The target is a Rap1a/Tai family immunity protein from Proteus, possibly a single domain of it.

Target sequence: MKKIIFLILLTISPSAFSSAYTAGEIKRFAIASNKAYTKGELSNKELMEASIFQGYVAGIYDSGEGIYYCPPIDATLVTLNKGVIKYILNNRVPDSSSGMSLVVKSLMSAFPCGR

Starting minibinder: SELFEMLKKAFSSATSPRERAYILFYWYQFYREKKRENGGEESEELKEMEEDFLKMLREYFKALQ

Computed backbone of the complex, before any changes:
Amino acid sequence: MKKIIFLILLTISPSAFSSAYTAGEIKRFAIASNKAYTKGELSNKELMEASIFQGYVAGIYDSGEGIYYCPPIDATLVTLNKGVIKYILNNRVPDSSSGMSLVVKSLMSAFPCGR
Amino acid sequence: SELFEMLKKAFSSATSPRERAYILFYWYQFYREKKRENGGEESEELKEMEEDFLKMLREYFKALQ
Repeated sequence: MKKIIFLILLTISPSAFSSAYTAGEIKRFAIASNKAYTKGELSNKELMEASIFQGYVAGIYDSGEGIYYCPPIDATLVTLNKGVIKYILNNRVPDSSSGMSLVVKSLMSAFPCGR
Repeated sequence: SELFEMLKKAFSSATSPRERAYILFYWYQFYREKKRENGGEESEELKEMEEDFLKMLREYFKALQ
């Protein structure tokens, strides 16, 4: 099962991630994901938005781990998502910019690579 | 389709939230592409795909609590 998932991931173009979402869209999905961590009741739309956010962050994280950002070895998906949410809430990023760029900057800020 | 049945089986067998997050993300991307191919219009297949998606989403987020 895990090998089948990896094979599917290998056949999907990385450029699909970068062209799929703007920073404005990712901010909206981040709000829905944050609600899932703090309240537990989400509308159907919010459930979909939160799921998109978490998968998007996971994919970008896995693409650049150890190159652009260096979280602890045992960092959970929740830890990664909360790091991106915190960056979005504390920084201004133009809505028309890339969602990929937003997530990369967020992970670099939350999990800088050491010396 | 065969792909969506495979993804449902993978979701049921997945042992980690990260694996489930990937499966749900790809489900939505394929659902969105299929809806675009249908001109943005609903169909019985698209409704079933969305219902399956929401069921898996509720299971995923319930497990995170």

All structures and binding effects described here were predicted by computation, and none was measured in a laboratory.

## Round 1: L54K

L54K, in the binder's third helix, sent computed binding sharply down from the starting design. The leucine had packed against target N44 and M48, and with lysine no reliable bound arrangement emerged. A charged side chain was probably a poor partner for the greasy methionine. The starting design remained the parent, the best design so far and the base for the next mutation.

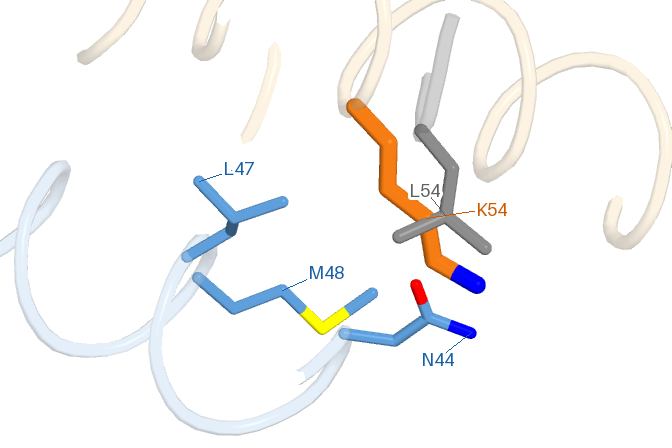
L54K near target N44, L47 and M48, with the old side chain in gray, the new one in orange and target residues in blue. Dashes in these pictures mark polar contacts in a single prediction; the text follows the consensus of the predictions, so the two can differ.

## Round 2: Q29H

Q29H, in the second helix, was predicted to improve binding. The glutamine had made a hydrogen bond to target Y21. Histidine kept that bond and also packed against target F17 and Y21, suggesting that a polar ring suited this aromatic patch. Elsewhere, binder Y22 began packing against target D62, while binder M6 and A10 lost touch with target I4 and I5. The Q29H design became the parent.

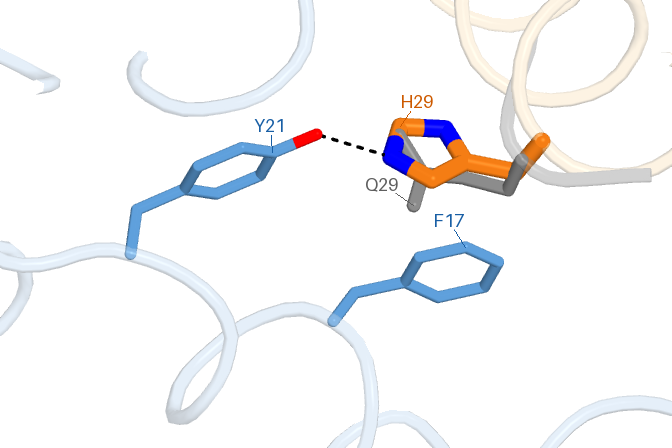
Q29H beside target F17 and Y21.

## Round 3: E19A

E19A came out behind the parent in the prediction and was dropped. This second-helix glutamate had only grazed target I4, and alanine made no lasting contact. So small a local change hardly explained the result, although binder H29 also lost its packing on target F17, and binder Y22 its packing on target D62.

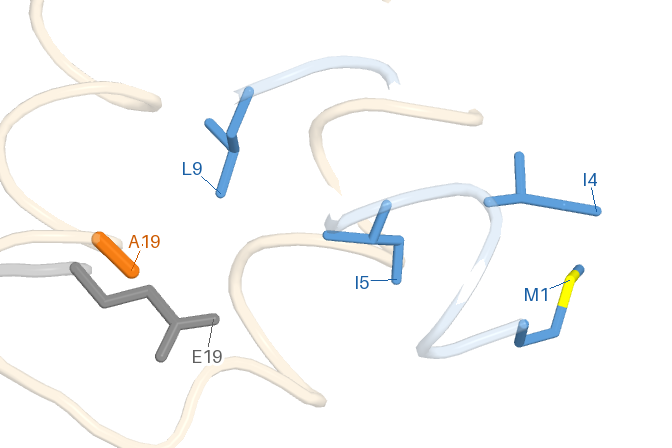
E19A with target M1, I4, I5 and L9.

## Round 4: Y22S

With Y22S, also in the second helix, computed binding fell steeply. The tyrosine had lain against target A58, G59 and D62, hydrogen bonding to D62 and to the backbone of A58. The serine variant could not be placed on the target with confidence. Serine has a hydroxyl too, but presumably lacked the reach to make those bonds and the ring to cover the small residues beneath.

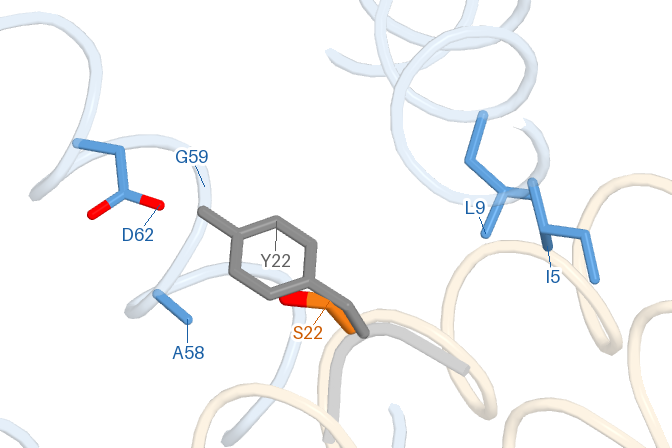
Y22S with target A58, G59 and D62, along with I5 and L9.

## Round 5: F25I

F25I was predicted to impair binding severely. In the parent, this second-helix phenylalanine sat among target F17, I52, G55 and Y56, whereas isoleucine gave no dependable model of the complex. Glycine leaves room on a helix surface, and a broad, flat ring probably filled the space over G55 better than a shorter, branched side chain could.

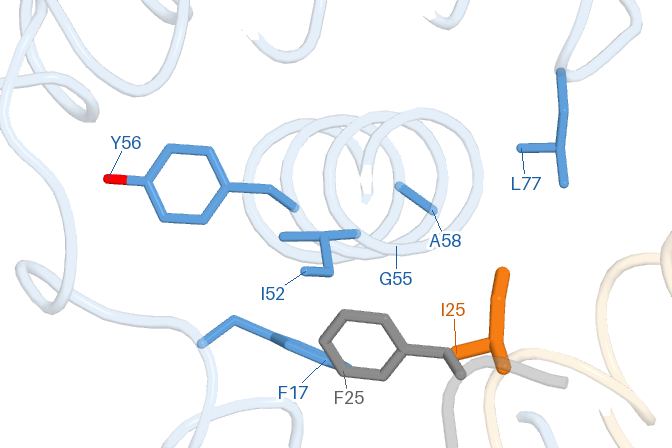
F25I among target F17, I52, G55, Y56, A58 and L77.

## Round 6: L54H

Computed binding went down with L54H, and the parent was kept. Histidine still packed against target N44 but lost the leucine's contact with M48. Binder Y28 picked up M48, binder M6 touched target I5, and binder Y26 gained a hydrogen bond to the backbone of target L9, while binder Y22 lost its bond to target A58. The polar ring seemed more tolerable than lysine, yet less suited to the methionine than leucine.

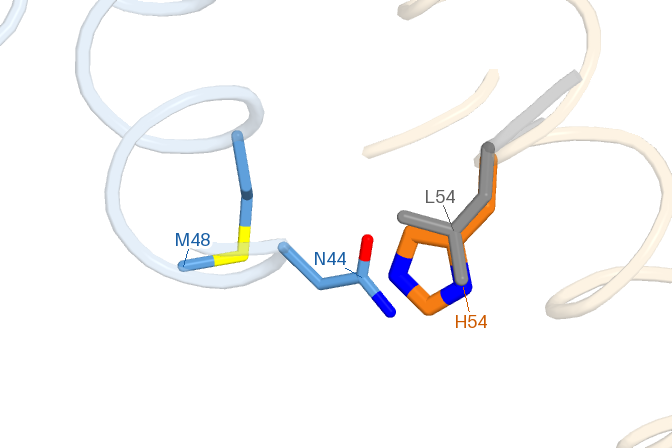
L54H next to target N44 and M48.

## Round 7: F25L

F25L finished far behind the parent in the prediction. The phenylalanine's fit against target F17, I52, G55 and Y56 gave way to an uncertain placement of the whole binder. Leucine branches farther from the backbone than isoleucine, yet fared similarly, which pointed to a need for the ring's size and shape beyond hydrophobicity alone.

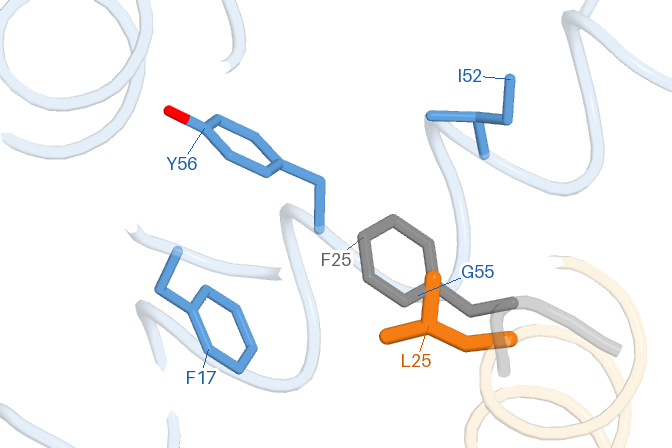
F25L with target F17, I52, G55 and Y56.

## Round 8: L54A

L54A brought a large drop in computed binding, leaving no trustworthy bound structure. Alanine was probably too short to replace the leucine's packing on target N44 and M48. Taken with lysine and histidine, this suggested that the position needed both bulk and nonpolar character.

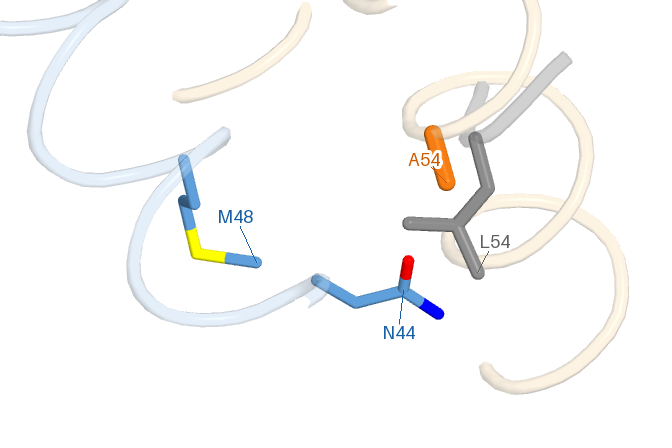
L54A opposite target N44 and M48.

## Round 9: F61L

F61L, near the end of the third helix, was predicted to weaken binding greatly. The phenylalanine had nestled among target A36, L47, A50, S51 and Q54, and with leucine the binder found no convincing position. The small alanines and serine likely formed a hollow that leucine could not fill.

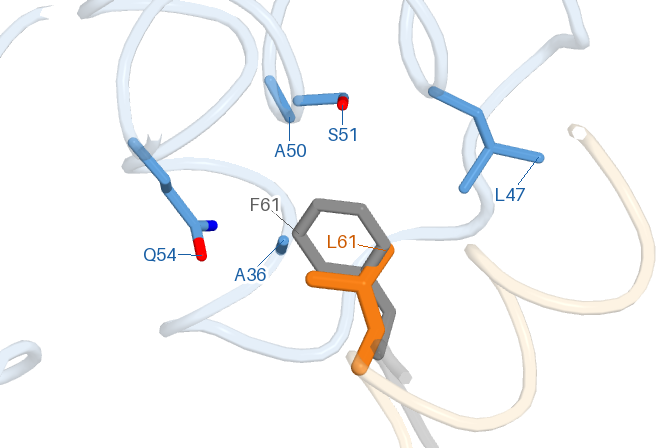
F61L among target A36, L47, A50, S51 and Q54.

## Round 10: F61M

With F61M, the design came out well behind in the prediction, again without a reliable complex. Methionine is long, flexible and nonpolar, but it lacks the rigid face that phenylalanine had presented to the site around target L47 and A50. Both replacements therefore implied a preference for an aromatic ring.

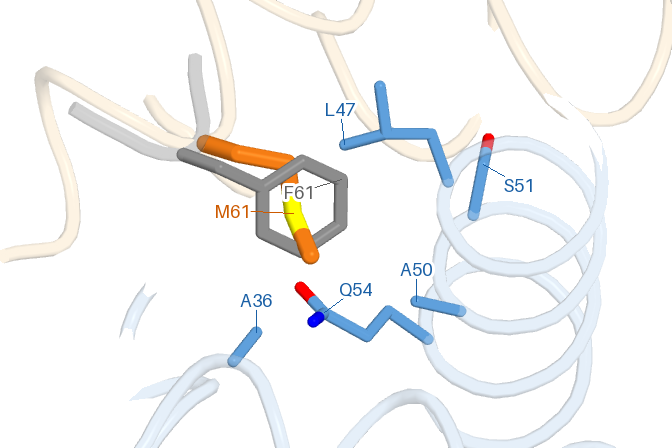
F61M at the site formed by target A36, L47, A50, S51 and Q54.

## Round 11: F53R

F53R lowered computed binding by a wide margin. This third-helix phenylalanine had packed against target M48, and with arginine the way the binder docked was left unresolved. Methionine pairs well with aromatic rings, so trading the ring for a charge may have disrupted the nonpolar cluster around M48.

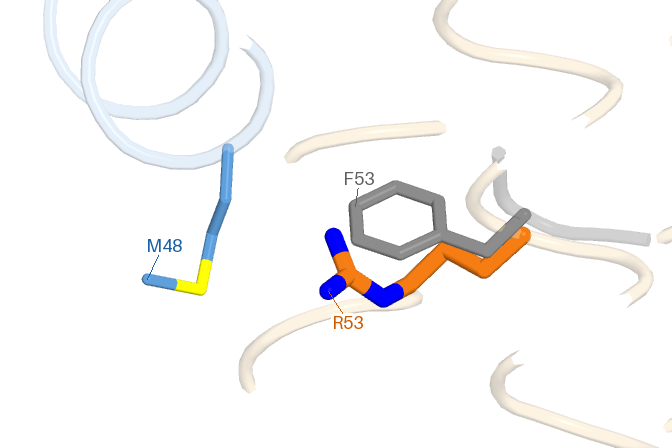
F53R beside target M48.

## Round 12: L57F

L57F was predicted to impair binding heavily. Leucine, in the third helix, had touched target L47 and M48, while phenylalanine met L47, A50 and S51 and the binder shifted on the target. Binder Y31 reached target M48 and binder F53 reached target S51, but binder L54 slid from M48 to L47 and binder Y60 stopped packing on target Q54. The ring was probably too bulky, making its new contacts at the expense of the overall fit.

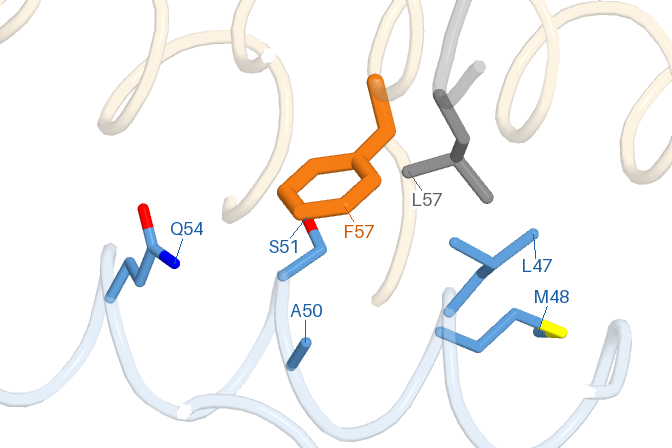
L57F with target L47, M48, A50, S51 and Q54.

## Round 13: Y60R

Computed binding dropped markedly with Y60R. The tyrosine, in the third helix, had both packed against target Q54 and hydrogen bonded to it. Arginine kept the bond but lost the packing, and the binder moved on the target. The ring apparently helped seat the helix in a way that a hydrogen bond alone did not.

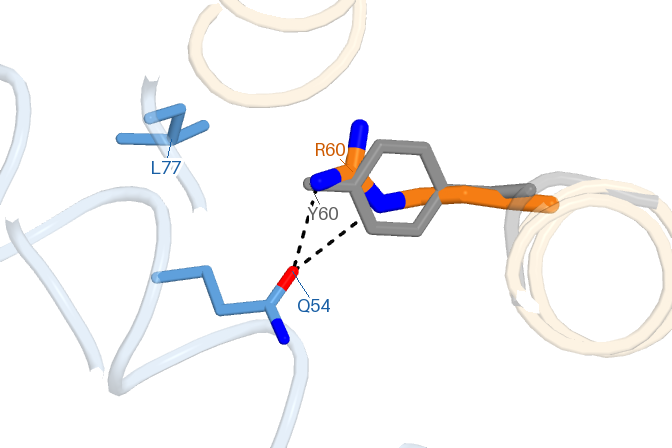
Y60R near target Q54 and L77.

## Round 14: E19F

E19F left computed binding about level and was not carried forward. Where glutamate had brushed target I4, phenylalanine packed against target F6. Binder M6 also met target I5, and binder Y26 bonded to the backbone of target L9, while binder Y22 lost its packing on target D62. Since alanine had fared worse, a larger side chain may have been useful here, but the added contacts brought no net gain.

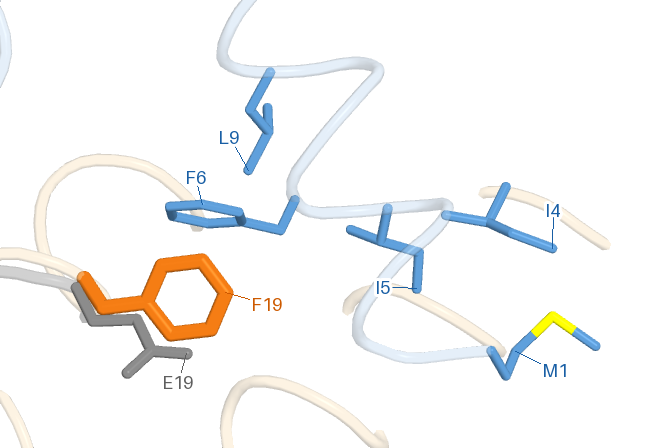
E19F with target M1, I4, I5, F6 and L9.

## Round 15: S16F

S16F, in the loop before the second helix, made no clear difference to predicted binding and was set aside. Neither side chain held a steady contact with the target, so the ring apparently had nothing to rest on. Binder Y22 again stopped packing on target D62, suggesting that this particular contact mattered little.

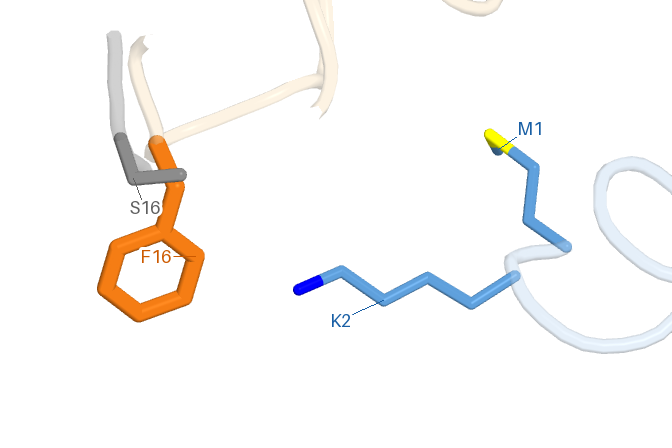
S16F with target M1 and K2.

## Round 16: L57A

Computed binding went up with L57A. Alanine kept the leucine's contact with target L47 and gave up the one with M48. Meanwhile the second helix gained packing, with binder A21 on target Q54, binder Y28 on target M48 and binder H29 on target I52. Given the result with phenylalanine, position 57 looked crowded, and a smaller residue may have let the binder settle closer. This design, carrying Q29H and L57A, became the parent.

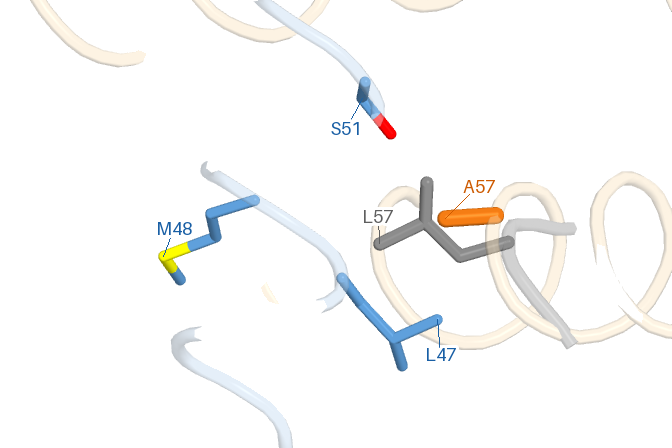
L57A facing target L47, M48 and S51.

## Round 17: A21I

A21I came out ahead in the prediction and was carried into the parent. This second-helix alanine had touched only target Q54, whereas isoleucine also reached S51 and L77, probably filling spare room with nonpolar bulk. In addition, binder R58 formed a salt bridge with target E41 and binder Q65 packed against target T38, although binder Y60 lost its packing on Q54.

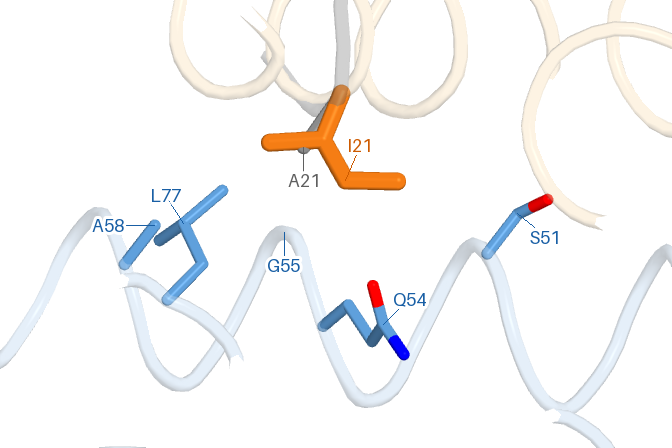
A21I among target S51, Q54, G55, A58 and L77.

## Round 18: A14S

With A14S, predicted binding was essentially unchanged, and the parent stayed. Neither residue at this loop position made a persistent contact with the target. The salt bridge between binder R58 and target E41 disappeared at no evident cost, so it was probably not essential.

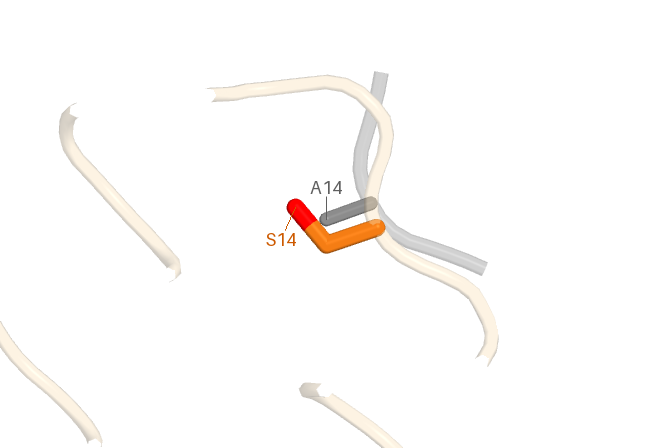
A14S, with no target residue close enough to be drawn.

## The final design

The best design combined Q29H, L57A and A21I. It came out far ahead of the start in predicted binding, with a confidently modelled interface.

Final sequence: SELFEMLKKAFSSATSPRERIYILFYWYHFYREKKRENGGEESEELKEMEEDFLKMAREYFKALQ

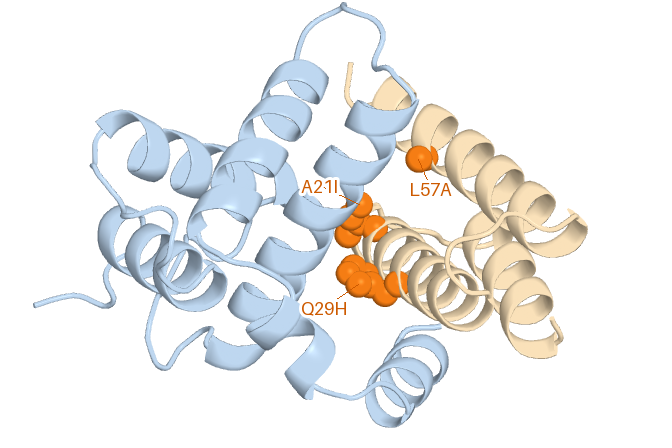
The whole final complex, with the target in pale blue, the binder in pale orange and the side chains that differ from the start as orange spheres.

## What the target favored

The predictions favored aromatic rings on the binder's second and third helices, laid against the target's helical surface from L47 to D62. Binder Y22 covered target A58 and G59 and supplied hydrogen bonds, binder F25 lay over target G55, and binder F61 sat by target A50. Binder F53 and Y60 packed against target M48 and S51 and bonded to target Q54, respectively. Every replacement tried at these positions was strongly disfavored, including the nonpolar ones at 25 and 61.

Around these anchors, the predictions favored matching each side chain to the available space. That meant leucine at binder position 54 against target M48, a small alanine at 57 against target L47, and a larger isoleucine at 21 reaching target L77. At position 29, histidine offered both packing and a hydrogen bond to target Y21.

They argued against charge near target M48, against polar or small residues at binder position 54, against a bulky ring at 57 and against trimming position 19 to alanine. The changes tried at loop positions 14 and 16, which had no steady hold on the target, offered no predicted benefit.